# A nanobody against chloroplast ribosomal protein L16

The target is the chloroplastic 50S ribosomal protein L16 of rosids.

Target sequence: MKGISYRGNRICFGRYALQALEPAWITSRQIEAGRRAMTRNVRRGGKLWVRIFPDKPVTVRPTETRMGSGKGSPEYWVAVVKPGRILYEMSGVAENIARKAISIAASKMPIKTQFIISG

Starting nanobody, numbered sequentially along the chain: EVQLVESGGGLVQAGGSLRLFCAASGFTFSRYAMAWLRQAPGKRREWVADITPFGYGEYADSVKDRFTISRDNAKNTVSLQMNSLKPEDTAIYFCARAPGEYFFFLGGQADGYDYWGQGTQVTVSS

The two are predicted to dock like this:
Amino acid sequence: MKGISYRGNRICFGRYALQALEPAWITSRQIEAGRRAMTRNVRRGGKLWVRIFPDKPVTVRPTETRMGSGKGSPEYWVAVVKPGRILYEMSGVAENIARKAISIAASKMPIKTQFIISG
Amino acid sequence: EVQLVESGGGLVQAGGSLRLFCAASGFTFSRYAMAWLRQAPGKRREWVADITPFGYGEYADSVKDRFTISRDNAKNTVSLQMNSLKPEDTAIYFCARAPGEYFFFLGGQADGYDYWGQGTQVTVSS
Repeated sequence: MKGISYRGNRICFGRYALQALEPAWITSRQIEAGRRAMTRNVRRGGKLWVRIFPDKPVTVRPTETRMGSGKGSPEYWVAVVKPGRILYEMSGVAENIARKAISIAASKMPIKTQFIISG
Repeated sequence: EVQLVESGGGLVQAGGSLRLFCAASGFTFSRYAMAWLRQAPGKRREWVADITPFGYGEYADSVKDRFTISRDNAKNTVSLQMNSLKPEDTAIYFCARAPGEYFFFLGGQADGYDYWGQGTQVTVSS
């Protein structure tokens, strides 16, 4: 794979994908829920790519911490997603299987998404 | 150069516990799913567990609820905590890397990993 650009809004690896239609902060738990849903709904083989990475820490400052020094630890991690961002890619399965698995993953997302096919 | 070095194997009595470690180098560890596989003498290599870059583990039915896979992305290590060991767990255990960044097999796989370590022997006596 020489000279390939990994654009966030284009399919890069697989044949089928889930694409965000709205902006969101998607938590690492939501991302994993989608991955697990696809894994459980595909009986044999196939390959999966997770295209978003929860690299943004979200800190919630406790209001009851009177003696705190202001050192908030991340309580959870999110991926910042814009409309058009590819969330997952899949290959190695039939289209009807991919569509079903990806639709279940879509139900784990906090935003509207669409199923797309590489051309 | 990609290197995976397993350690922590040994002899343990049935019902005992053992913790395996895999030290990884030569690649961006935090971007790869990792797996443990095992091979008993005269048998095919079998998948034991894998772990996503995000730390979520999946397990073969034969080890579920007894084994726990974990990773430390700061130290580039994967570990396998093995509890309630049985004689049938006797095997050489291998650490393996998924064949691409953020790549996952759908379902556990014994083949298709691009790098393996040399393995560490686990022997469980009755």

All structures and effects on binding described here are a model's predictions, plausible but unmeasured.

## The CDR3 contact patch

The first mutant is Phe104Asp. In CDR3, Phe104 rests against target Arg35, Leu48 and Val50 and shares a backbone hydrogen bond with Leu48. The substitution is expected to hurt badly, and the starting sequence remains the working design. No reliable complex is predicted, probably because a short, charged side chain cannot cover a largely nonpolar patch.

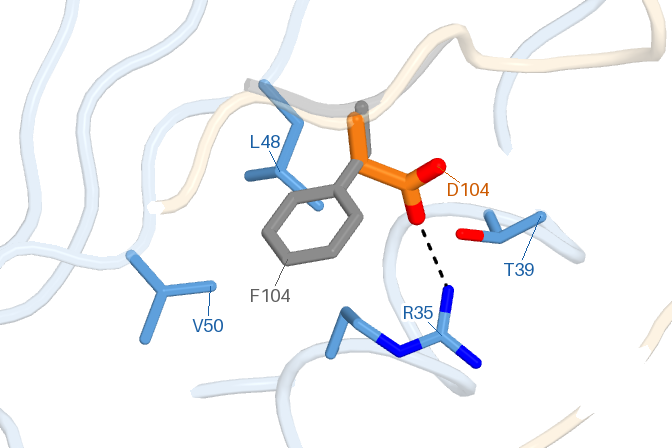
Phe104Asp, with the old side chain in gray, the new one in orange, and target Arg35, Thr39, Leu48 and Val50 in blue. Here and below, any dashes link polar atoms that lie close in one sampled model; a bond that most other predictions lack is treated as absent in the text.

Leu106Arg replaces a leucine nestled among target Thr39, Val42, Gly46, Lys47, Leu48 and Met90, its backbone bonded to Gly46. This too is expected to hurt greatly and is dropped. The model cannot place the nanobody with confidence. Arginine would presumably bury a charge in a hydrophobic pocket with a basic rim.

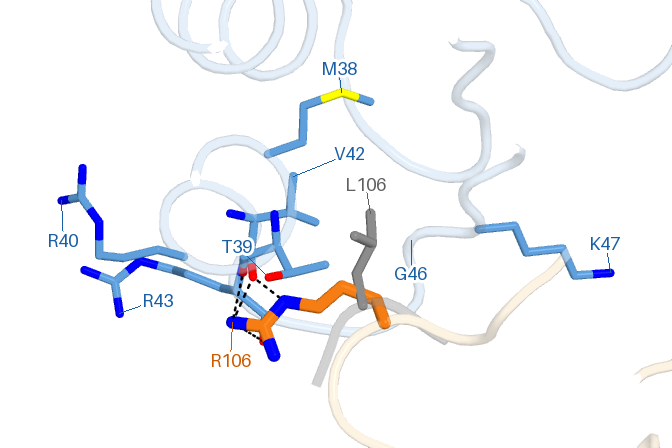
Leu106Arg among target Met38, Thr39, Val42, Gly46 and Lys47.

## CDR2 and the target helix

Tyr56Asn removes a CDR2 ring that leans on Glu32 in the target's helix. Predicted binding is about the same, and tyrosine stays. Asparagine still touches Glu32 and adds a hydrogen bond to it, while binder Leu106 loses contact with target Thr39. The ring therefore seems dispensable.

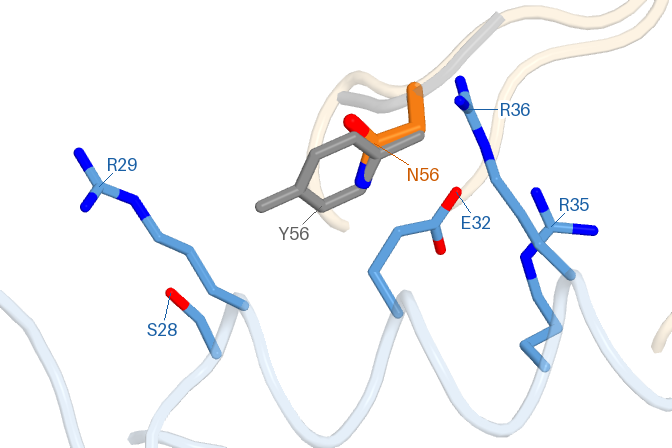
Tyr56Asn beside target Glu32, Arg35 and Arg36.

Glu58Gln neutralizes the binder's side of a salt bridge with target Arg35. It is expected to hurt, so glutamate is retained. No dependable binding mode emerges, but since the two side chains are nearly the same size, the lost charge is the likely cause.

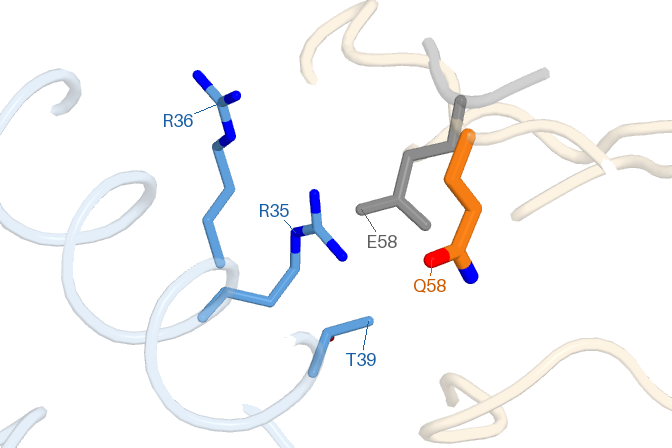
Glu58Gln near target Arg35, Arg36 and Thr39.

Gly57Lys alters a CDR2 residue that has no consistent contact with the target. The substitution is expected to hurt and is set aside. The modelled complex is uncertain, and contacts offer no explanation. Glycine may allow a loop conformation that other residues adopt less easily.

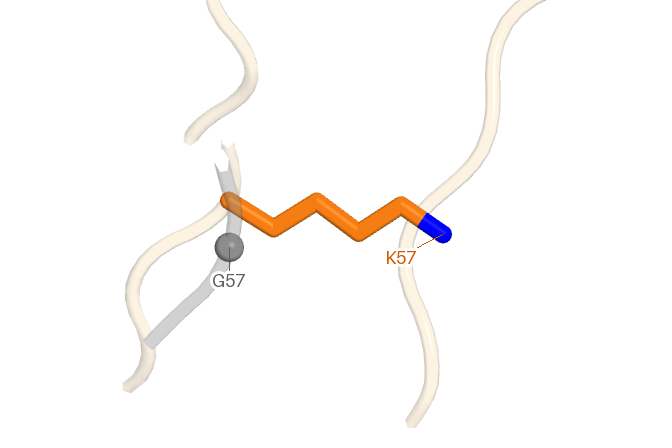
Gly57Lys, with no target residue near enough to draw.

Gly57Arg puts another basic side chain in place of the same glycine. Arginine is likewise expected to hurt, and glycine stays. The nanobody's placement is again unresolved. Both results fit either strain in the loop or unwelcome positive charge near a basic target.

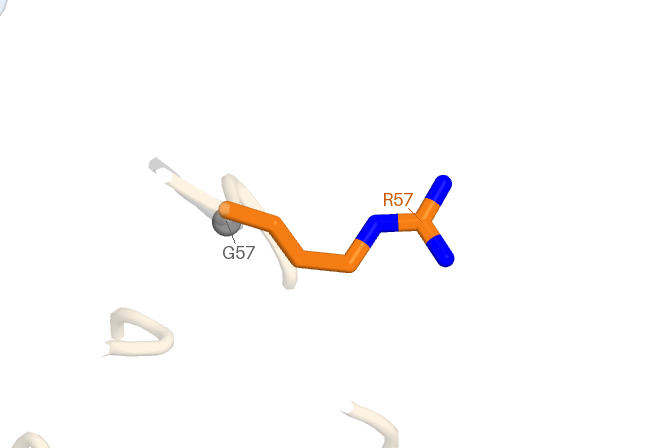
Gly57Arg, with no target residue within drawing range.

Thr52Ser trims a methyl group from a CDR2 residue lying against target Arg35. This is expected to help greatly, and the mutant becomes the working design. Ser52 trades the Arg35 contact for a hydrogen bond to target Glu32. Without the methyl, the hydroxyl may be freer to turn toward the carboxylate.

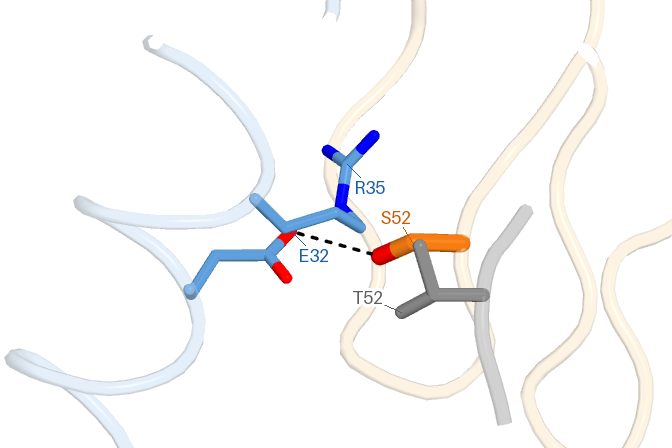
Thr52Ser with target Glu32 and Arg35.

In this working design, binder Glu58 rests on target Thr39, and Glu58Tyr replaces it with an aromatic residue. Tyrosine is expected to hurt and is not kept. It preserves the Thr39 contact, and binder Phe54 gains one with target Val50, but this packing apparently cannot replace a negative charge beside an arginine-rich helix.

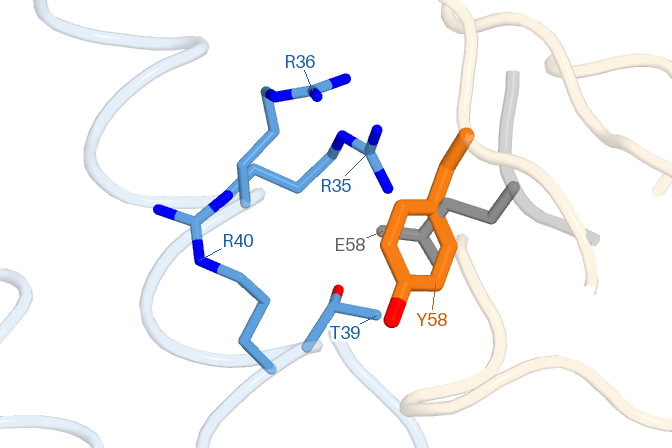
Glu58Tyr alongside target Arg35, Arg36, Thr39 and Arg40.

Phe54Leu exchanges a CDR2 ring that touches target Glu32 and Pro54 for a smaller, branched side chain. The substitution is expected to help, and it joins Ser52 in the working design. Leucine keeps both contacts and also reaches target Ser28, which suggests that its shape fits more closely against the helix.

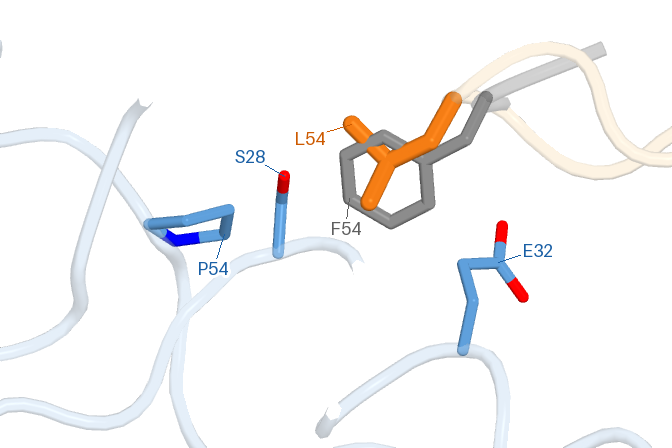
Phe54Leu with target Ser28, Glu32 and Pro54.

## Where the target's helix meets its strand

Phe104Trp enlarges the CDR3 ring that covers target Arg35, Leu48 and Val50. It is expected to hurt severely, so phenylalanine remains. Tryptophan touches the same residues and keeps the backbone bond to Leu48, so the contacts do not explain the result. The larger ring may simply fit poorly between helix and strand.

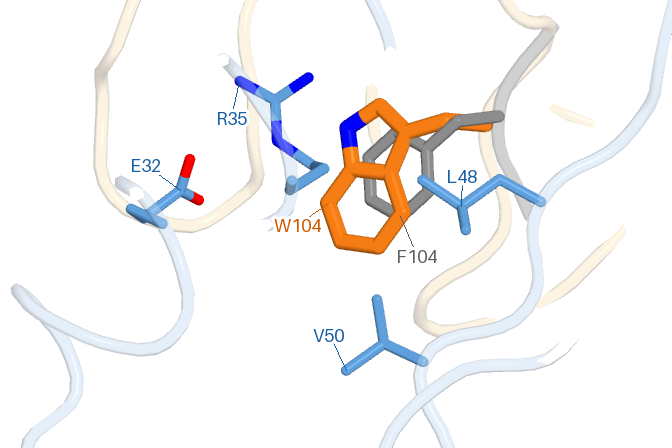
Phe104Trp amid target Glu32, Arg35, Leu48 and Val50.

Ser52Asn swaps the binder hydroxyl bonded to target Glu32 for an amide. This is expected to hurt a great deal, and serine stays. A hydrogen bond to Glu32 survives, but other contacts rearrange. Binder Pro53 now touches target Phe53, binder Tyr102 moves from that residue to target Arg51, and binder Leu106 loses a backbone bond to target Gly45. The extra bulk probably disturbs how both loops sit.

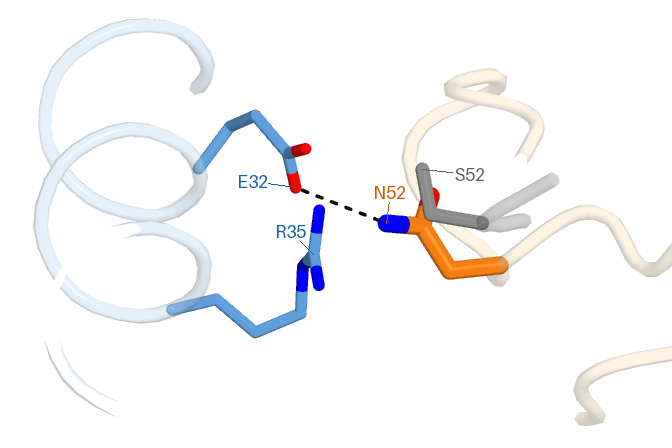
Ser52Asn next to target Glu32 and Arg35.

Gly107Ser adds a side chain where CDR3 only grazes target Thr39, Val42 and Arg43. It is expected neither to help nor to hurt appreciably, and the working design keeps glycine. Serine bonds to the backbone of target Gly45 as binder Leu106 loses its own bond there, and binder Tyr56 gains a hydrogen bond to target Arg36. These changes may roughly cancel.

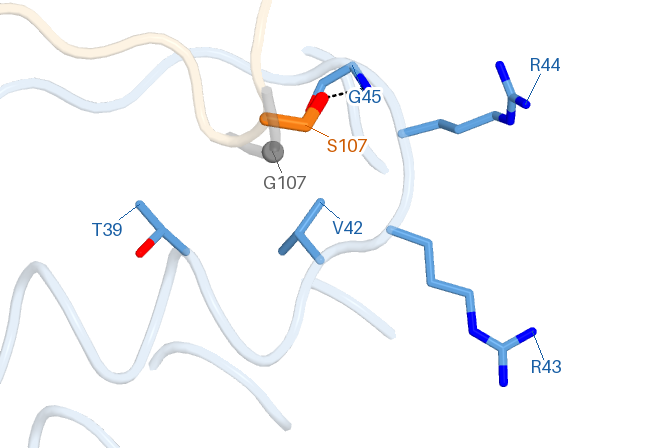
Gly107Ser by target Thr39, Val42, Arg43 and Gly45.

Leu106Gln makes a nonpolar CDR3 residue polar. The leucine now contacts target Val42, Gly46, Lys47, Leu48 and Met90, with backbone bonds to Gly45 and Gly46. Glutamine is expected to hurt sharply and is discarded. As with arginine, no convincing complex results. Because even a neutral amide is disfavored, the pocket seems to need a hydrophobic occupant.

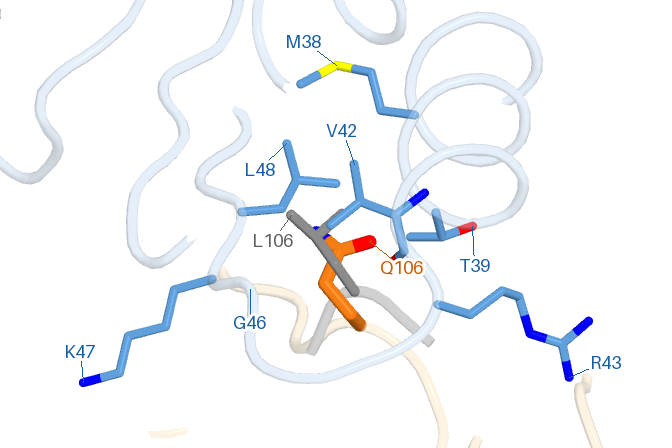
Leu106Gln surrounded by target Val42, Gly46, Lys47 and Leu48.

Phe104Glu places an acid where the binder's ring meets target Arg35, Leu48 and Val50. The substitution is expected to hurt heavily, leaving the working design unchanged. Glutamate lies against Arg35, forms a salt bridge with it and keeps the backbone bond to Leu48. However, the packing against Leu48 and Val50 disappears, as does the bond from binder Ser52 to target Glu32. One ion pair seems a poor exchange for that nonpolar cover.

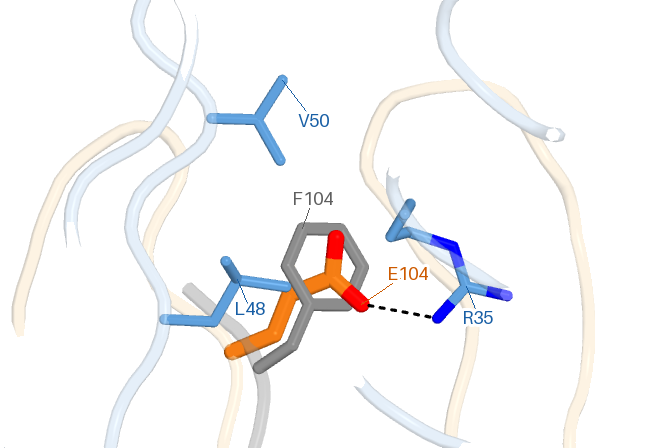
Phe104Glu facing target Arg35, Leu48 and Val50.

## The basic face of the helix

Glu58Met removes a binder carboxylate that, in the working design, forms salt bridges with target Arg36 and Arg40. Methionine is expected to hurt and is not adopted. It merely brushes target Thr39, and its flexibility presumably cannot make up for the missing charge.

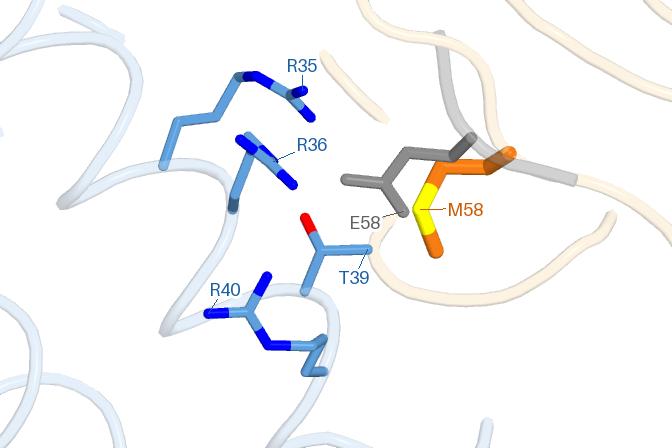
Glu58Met near target Arg35, Arg36, Thr39 and Arg40.

Glu58Trp replaces the same salt-bridging glutamate with a bulky indole. This is expected to hurt greatly, so glutamate stays. Tryptophan finds no lasting contact, and the nanobody shifts on the target. Its size probably compounds the loss of charge common to every substitution tried here.

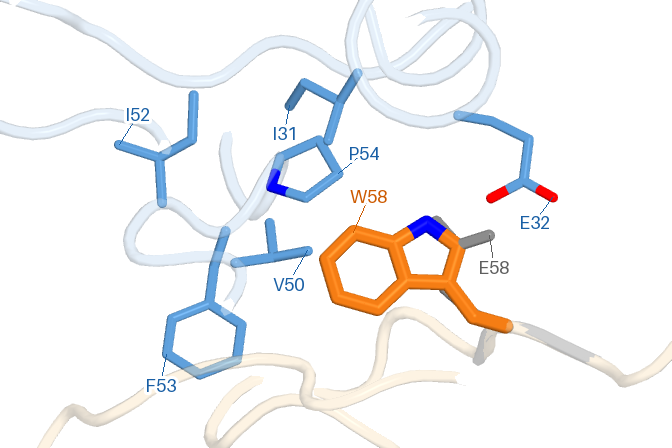
Glu58Trp, with the old binder laid onto the new pose, near target Ile31, Glu32, Val50, Phe53 and Pro54.

## The interface as a whole

The best design in the series is Thr52Ser/Phe54Leu. Together these substitutions are expected to help greatly relative to the start, although the interface is predicted with only moderate confidence.

Final sequence: EVQLVESGGGLVQAGGSLRLFCAASGFTFSRYAMAWLRQAPGKRREWVADISPLGYGEYADSVKDRFTISRDNAKNTVSLQMNSLKPEDTAIYFCARAPGEYFFFLGGQADGYDYWGQGTQVTVSS

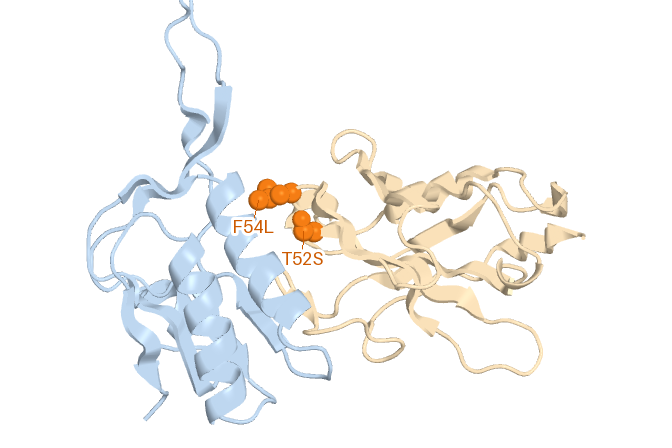
The final complex, with the target in pale blue, the binder in pale orange, and the Thr52Ser/Phe54Leu side chains as orange spheres.

The predictions favor a CDR3 that lies along the target's strand and the loop before it, making backbone hydrogen bonds through binder Tyr102, Phe104 and Leu106. Binder Phe103 adds packing against target Lys47 and Trp49, though neither it nor Tyr102 is varied here. Position 104 favors phenylalanine over either acid or the larger tryptophan, and position 106 favors hydrophobic leucine over a polar or charged side chain.

In CDR2, the predictions favor a small hydrogen-bonding serine at 52 facing target Glu32, a compact leucine at 54, and a negatively charged glutamate at 58 near the helix's arginines. Asparagine at 56 and, in CDR3, serine at 107 appear to be tolerated. For predicted binding, the changes to avoid are extra bulk at 52 or 104, polarity at 104 or 106, a basic residue in place of Gly57, and loss of the charge at 58.